# Side-chain changes in a minibinder against glutaredoxin 2

The starting design is a 71-residue minibinder with three helices, modelled against bacterial glutaredoxin 2.

Target sequence: MGSTFLILYSKPGCHLCEGLQEKLTQVNQPKFILEIRDITTREDWFAVYQYEIPVLCQKLQDREKPLPRLSPRASVKQLEQMLQKYLI

Starting binder sequence: QKLPPSSNMTPEEKKERKKEIRKRAKAIIKKMKKLGKGKKLVEELEEILKQEGYAIFAEFYIEDLEEELKQ

In silico complex, binder last:
Amino acid sequence: MGSTFLILYSKPGCHLCEGLQEKLTQVNQPKFILEIRDITTREDWFAVYQYEIPVLCQKLQDREKPLPRLSPRASVKQLEQMLQKYLI
Amino acid sequence: QKLPPSSNMTPEEKKERKKEIRKRAKAIIKKMKKLGKGKKLVEELEEILKQEGYAIFAEFYIEDLEEELKQ
């Protein structure tokens, strides 16, 4: 069974990003490895994501698949349900 | 390697969409305050609007407030 890799595009001081990251730590299923990317350290990330962080993607072999955006009010269970539905 | 777009919109188009979302948010906030409805959701939406980068998330709160108007 292969590993699932997620990317969270974030930046320092982004409280919505911190909230999502905290919820991700509470997800029991599915299992995944999370990479945090600070968009202020790369101009290409900043250009794409600066107006919509947090952005959560699944990292695939040679592409990144953006996952659906959830309300900041979404529960850990709703996050688990979204991941179970949309992860490849 | 190419970065995937989070949508088909350019960064400039995303910025303009966020301006429109902010206009909608301000309108629904004013309406709900006048009616005395949805105080908690209004406060949360106001908090989200304080940061330019969070405007796209405001749409979730706008939709919740619009639903509350139907009640």
């Amino acid at each position: 069974m292969g590993s699932t890799f997620l990317i969270l595009y974030s930046k320092p001081g982004c409280h919505l990003c911190e909230g999502l990251q905290e919820k991700l730590t509470q997800v029991n299923q599915p299992k995944f490895i999370l990479e945090i990317r600070d968009i202020t350290t790369r101009e290409d990330w900043f250009a794409v994501y600066q107006y919509e962080i947090p952005v959560l993607c699944q990292k695939l072999q040679d592409r990144e698949k953006p996952l659906p955006r959830l309300s900041p009010r979404a529960s850990v269970k709703q996050l688990e349900q979204m991941l179970q539905k949309y992860l490849i | 390697q190419k970065l995937p777009p989070s949508s088909n919109m350019t960064p400039e188009e995303k910025k303009e969409r966020k301006k429109e979302i902010r206009k909608r948010a301000k309108a629904i906030i004013k309406k709900m305050k006048k009616l005395g409805k949805g105080k908690k959701l209004v406060e949360e939406l106001e908090e989200i609007l304080k940061q330019e980068g969070y405007a796209i998330f405001a749409e979730f709160y706008i939709e919740d407030l619009e639903e509350e108007l139907k009640q």

All structures and binding effects described here are computed, and none comes from experiment.

The binder sits mostly on target loops. From its helix 3, Phe57 lies among target Leu16, Ile53, Pro54, Arg69 and Pro72, while Ile56, Phe60 and Tyr61 follow the target loop from Arg69 to Arg73. Binder Tyr54, just before this helix, meets target Cys14, His15 and Leu16. Helix 2 reaches target Leu16 and Arg73, and helix 1 faces target Tyr51 and Glu52.

Each variant is compared with the parent sequence, meaning the best design up to that point. All changes are in the binder.

## P4K and E44W

With P4K and E44W, the modelled interface deteriorates sharply. Binder Pro4, in the N-terminal loop, has no lasting target contact, whereas Glu44 in helix 2 forms a salt bridge with target Arg73. Tryptophan cannot supply that charge, a plausible cause, although the variant has no reliable pose to inspect.

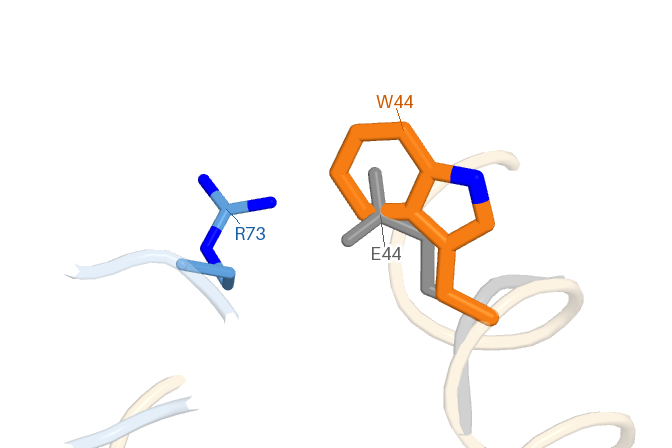
E44W near target Arg73, overlaid on the parent pose, with the old side chain gray, the new one orange and target residues blue. Dashes in these pictures mark polar contacts in a single prediction; the text counts only contacts that most of the models share.

## L3K and F60H

The calculation strongly disfavors L3K with F60H and cannot place the binder with confidence. Binder Leu3 has no consistent partner, but Phe60 rests against target Arg69, Leu70 and Ser71. The smaller, more polar histidine ring may cover this loop poorly.

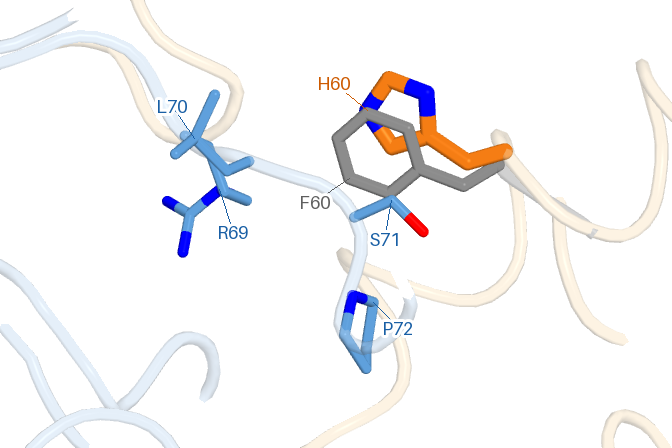
F60H overlaid on the parent pose, beside target Arg69, Leu70, Ser71 and Pro72.

## P4E and I48L

Together, P4E and I48L leave predicted affinity about the same, and neither is retained. The binder's new Glu4 grazes target Val48 and Tyr49. In helix 2, Ile48 packs against target Leu16, which the replacement leucine only brushes. A similar aliphatic side chain seems tolerable here despite the lighter contact.

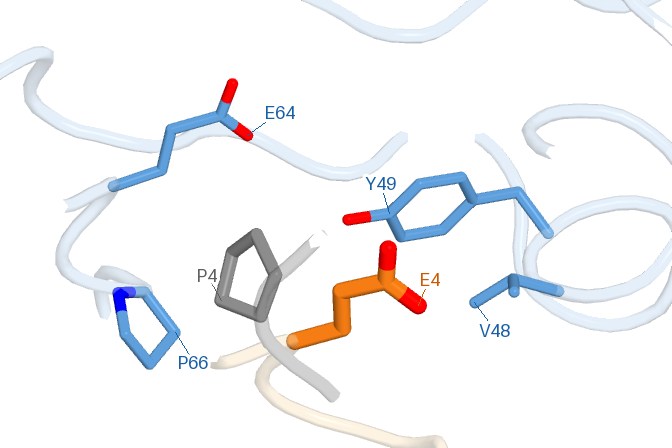
P4E with target Val48, Tyr49, Glu64 and Pro66.

## K15R and F57I

Combining K15R with F57I is expected to reduce affinity. The first change preserves the charge of a helix 1 residue with no stable contact. The second removes the ring lying among target Leu16, Ile53, Pro54, Arg69 and Pro72. Isoleucine probably fills that space less well, but the variant's pose is too uncertain to show this.

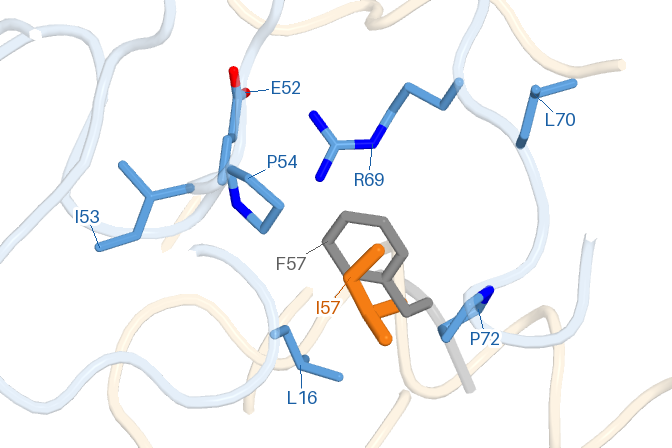
F57I among target Leu16, Ile53, Pro54, Arg69 and Pro72.

## E44R and I48R

The pair E44R and I48R is heavily disfavored by the calculation. One arginine replaces the acidic partner of target Arg73 with a like charge, and the other puts a charge where isoleucine meets target Leu16. Either could disturb helix 2 at the interface, and no dependable binding arrangement emerges.

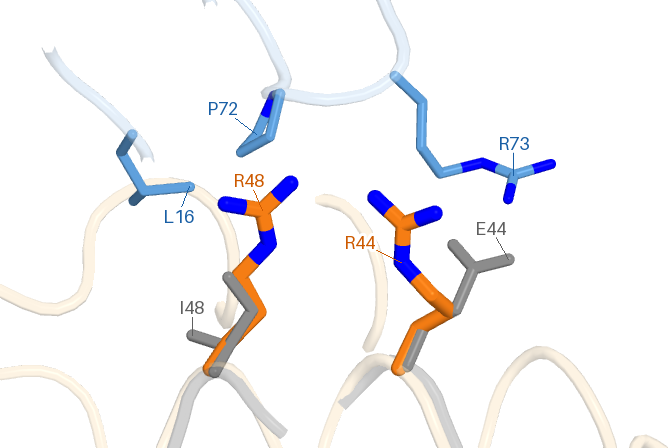
E44R and I48R overlaid on the parent pose, with target Leu16, Pro72 and Arg73.

## L3I and E66K

With L3I and E66K, the modelled interface improves, and both changes enter the parent sequence. Neither loop position 3 nor position 66 in helix 3 holds a persistent target contact, before or after. Elsewhere, binder Lys14 gains packing against target Tyr51, and binder Arg17 gains a salt bridge to target Glu52. The benefit may be indirect, since contacts at the changed positions do not explain it.

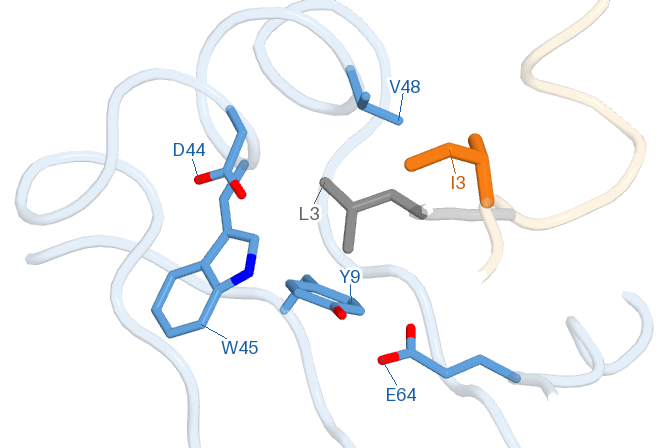
L3I with target Tyr9, Asp44, Trp45, Val48 and Glu64.

## K14R and Q51N

The changes K14R and Q51N are expected to reduce affinity. Binder Arg14 keeps the salt bridge to target Glu52, but lacks lysine's packing against target Tyr51 and its hydrogen bond to the target Val48 backbone. The shorter binder Asn51 loses glutamine's hydrogen bond to the target Gly13 backbone.

The binder also shifts, and its Lys15, Arg17 and Ile56 lose contacts with target Tyr51 or Glu52. Conserving charge and polarity need not conserve geometry.

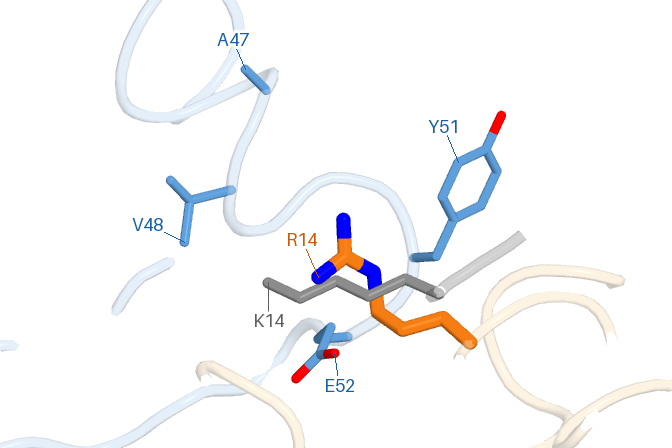
K14R beside target Ala47, Val48, Tyr51 and Glu52.

## K2A and F60Y

A large predicted loss of affinity follows K2A and F60Y, with no trustworthy pose. Binder Lys2 has no regular contact in the parent sequence, so suspicion falls on position 60. Tyrosine adds only a hydroxyl, but the site along target Arg69, Leu70 and Ser71 may prefer a nonpolar ring, which would also fit the histidine variant.

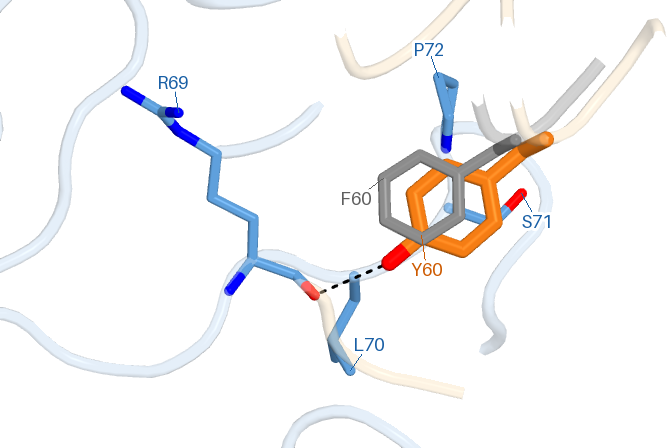
F60Y beside target Arg69, Leu70, Ser71 and Pro72.

## Q1Y and Y61F

The modelled interface deteriorates with Q1Y and Y61F. Binder Tyr1 gains contacts with target Pro68 and Tyr86, and Phe61 preserves the packing against target Pro72 and Arg73. However, binder Tyr54 loses hydrogen bonds to target His15 and the Leu16 backbone. These losses may outweigh the terminal contacts, although which change causes them is unclear.

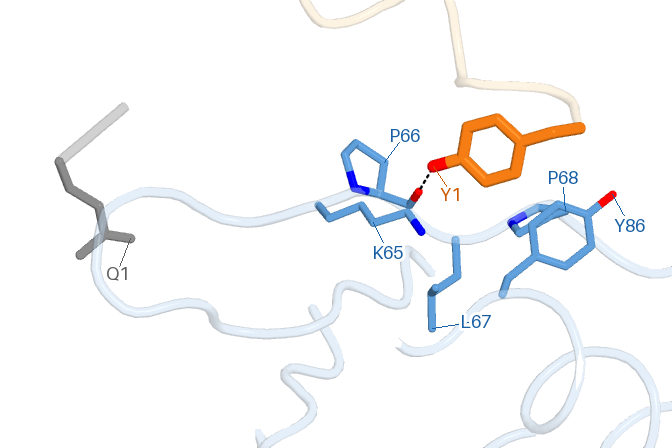
Q1Y near target Pro66, Leu67, Pro68 and Tyr86, with the parent binder overlaid on the new pose.

## Y54V and F57Y

Introducing Y54V and F57Y is expected to enhance affinity greatly, and this variant becomes the parent sequence. Binder Val54 gives up tyrosine's hydrogen bonds to target His15 and Leu16 and makes nonpolar contacts with target Leu16 and Ile53. Binder Tyr57 retains most of phenylalanine's packing and adds a hydrogen bond to the target Pro54 backbone. Farther away, binder Lys2 settles against target Leu70 and Tyr86, near Lys85.

The changes may be complementary, with valine taking over the contact with target Ile53 while the new hydroxyl anchors the neighboring ring. Neither can be credited alone.

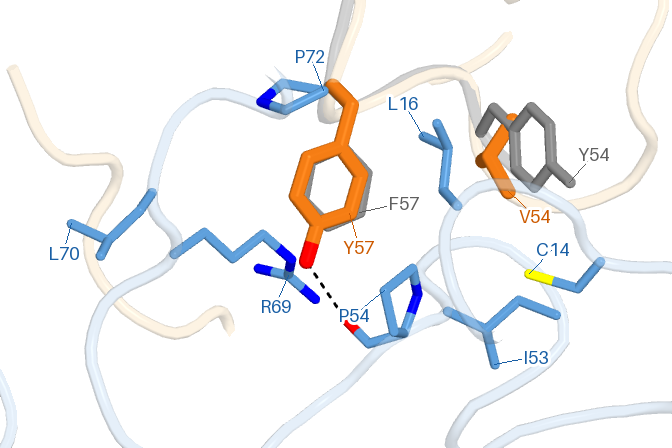
Y54V and F57Y among target Cys14, Leu16, Ile53, Pro54, Arg69 and Pro72.

## I3T and L41G

The variant carrying I3T and L41G is strongly disfavored by the calculation, and its placement is uncertain. Binder Ile3 now shares a backbone hydrogen bond with target Arg69, which threonine could in principle keep. Glycine at position 41 removes packing against target Arg73 and may destabilize helix 2, making it the likelier cause.

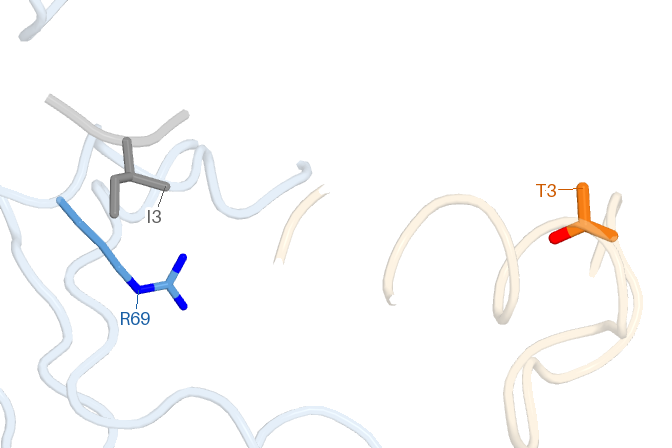
I3T overlaid on the parent pose, beside target Arg69.

## I56E and Y57D

With I56E and Y57D, the modelled interface deteriorates severely. Both new carboxylates form salt bridges with target Arg69, yet binder position 56 loses its packing against target Glu52, and position 57 loses both packing and hydrogen bonding to target Pro54. The binder moves and its N-terminal contacts rearrange. Charge pairing appears to be a poor substitute for the close fit of the original side chains.

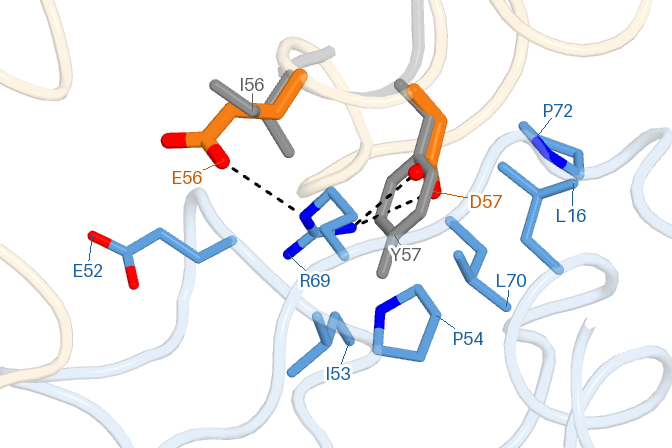
I56E and Y57D with target Leu16, Glu52, Pro54, Arg69 and Pro72.

## Q1A and K2R

The calculation is essentially indifferent to Q1A with K2R, so the parent sequence stands. Binder Gln1 only skims the target, while Lys2 lies against target Pro68, Leu70 and Tyr86. Neither replacement keeps a steady contact. Perhaps this packing contributes little, or its loss is offset by removing a positive charge from beside target Lys85.

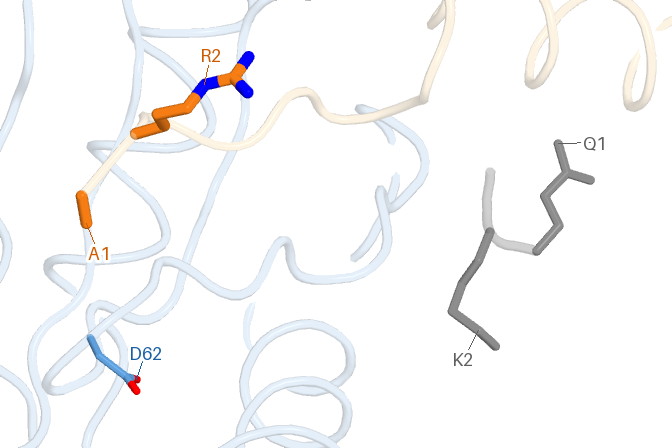
Q1A and K2R with target Asp62, the parent binder overlaid on the new pose.

## K2L and Q51H

Predicted affinity is roughly unchanged by K2L and Q51H, and the variant is not carried forward. Binder Leu2 keeps the packing against target Pro68, Leu70 and Tyr86 without a like charge near target Lys85. Binder His51 loses the hydrogen bonds that glutamine now makes to the backbone of target His15 and Leu16. A gain and a loss may be cancelling.

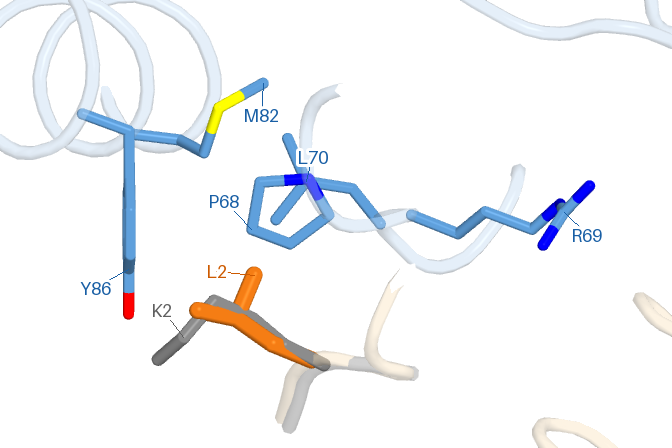
K2L with target Pro68, Arg69, Leu70, Met82 and Tyr86.

## K14L and D64Y

Pairing K14L with D64Y is expected to reduce affinity. Binder Leu14 still touches target Glu52, but the salt bridge is gone, as are the contacts with target Val48 and Tyr51. In helix 3, Tyr64 hydrogen-bonds to target Ser71 and packs against target Arg73, which aspartate scarcely reaches. The binder's N-terminal contacts also rearrange. The gains apparently fail to make up for the lost interactions.

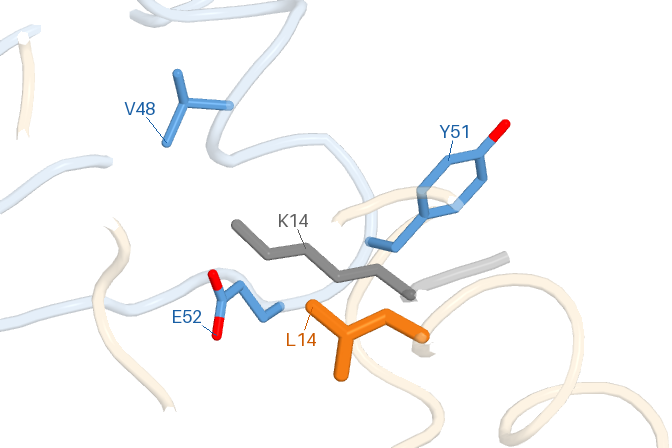
K14L beside target Val48, Tyr51 and Glu52.

## K2L and K18S

The calculation favors K2L with K18S, and both join the parent sequence. Binder Leu2 again offers an uncharged surface to target Pro68, Leu70 and Tyr86. In helix 1, Lys18 packs against target Tyr51, whereas the small Ser18 hydrogen-bonds to that residue's backbone. Since K2L is neutral alongside Q51H, either serine helps here or histidine masks a benefit of leucine there, and both may be true.

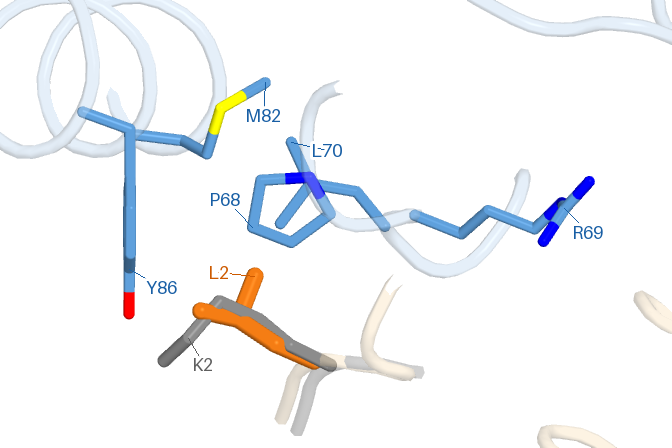
K2L among target Pro68, Arg69, Leu70, Met82 and Tyr86.

## I48W and Q51H

The modelled interface deteriorates greatly under I48W and Q51H. Binder Trp48 still meets target Leu16, while His51 again forfeits glutamine's hydrogen bonds. Binder Ser18 also loses its bond to target Tyr51, and binder Glu52 its salt bridge to target Lys11. Given the neutral result of Q51H with K2L, the bulk of tryptophan may be the larger problem.

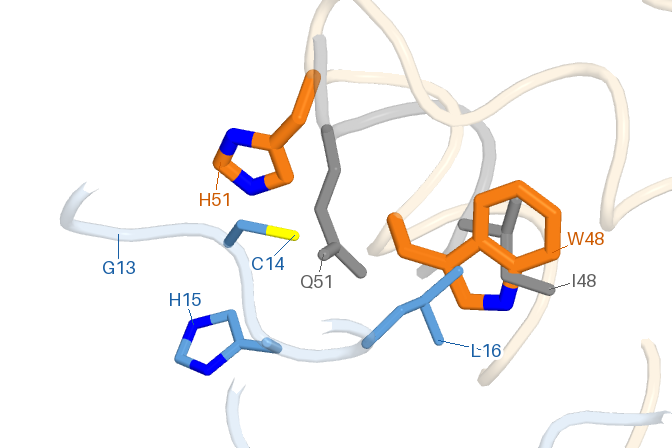
I48W and Q51H near target Gly13, Cys14, His15 and Leu16.

## E44I and Y57L

Together, E44I and Y57L are expected to reduce affinity sharply. Binder Ile44 loses the salt bridge to target Arg73, although binder Asp64 forms one instead. Binder Leu57 still packs against target Leu16, Pro54 and Pro72, but cannot reproduce tyrosine's hydrogen bonds to the target Pro54 backbone and Arg69. The bond from binder Ser18 to target Tyr51 also disappears. As with the isoleucine and aspartate variants, the result is consistent with a need for an aromatic ring at position 57.

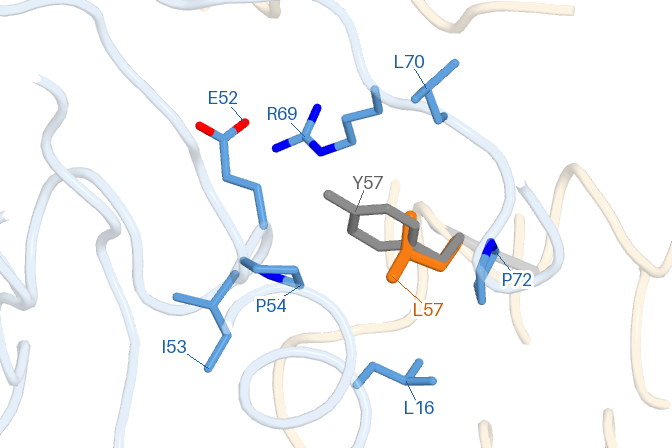
Y57L among target Leu16, Ile53, Pro54, Arg69 and Pro72.

## What the target wants from a binder

The best design overall carries K2L, L3I, K18S, Y54V, F57Y and E66K. Its interface is modelled with confidence, and the calculation favors it greatly over the starting design.

Final binder sequence: QLIPPSSNMTPEEKKERSKEIRKRAKAIIKKMKKLGKGKKLVEELEEILKQEGVAIYAEFYIEDLKEELKQ

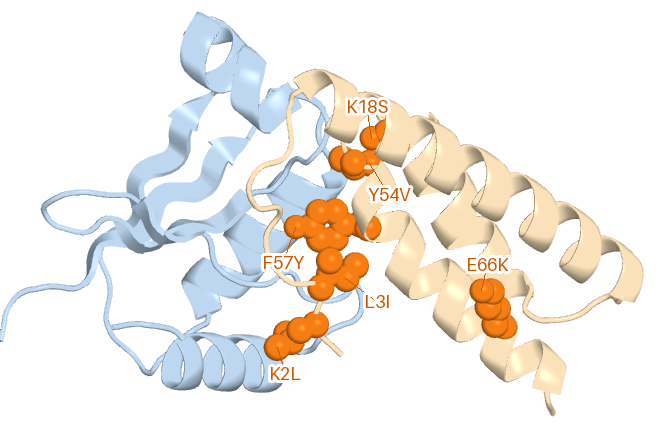
The final complex, with the target pale blue, the binder pale orange and side chains that differ from the start as orange spheres.

Because the changes come in pairs, preferences at single positions are inferences. At the center, the predictions favor an aromatic face on helix 3. Binder Tyr57 packs among target Leu16, Pro54, Arg69 and Pro72 while making hydrogen bonds, and binder Phe60 and Tyr61 cover the target loop from Arg69 to Arg73. Beside target Leu16, they favor modest aliphatic side chains such as binder Val54 and Ile48.

Around this center, the favored design matches the target's charges and exposed backbone. Binder Lys14 and Arg17 pair with target Glu52, and binder Glu44 pairs with target Arg73, against which binder Leu41 packs. Binder Ser18 and Gln51 supply hydrogen bonds to the target backbone. At the more tolerant N-terminus, binder Leu2 suits the patch formed by target Pro68, Leu70 and Tyr86.

The predictions disfavor variants that remove the ring at binder position 57, make the ring at 60 more polar, place a bulky or charged residue at 48, put glycine at 41, or replace Lys14 or Glu44. Even a new salt bridge or peripheral aromatic contact is not favored when established packing and hydrogen bonds are lost along with it.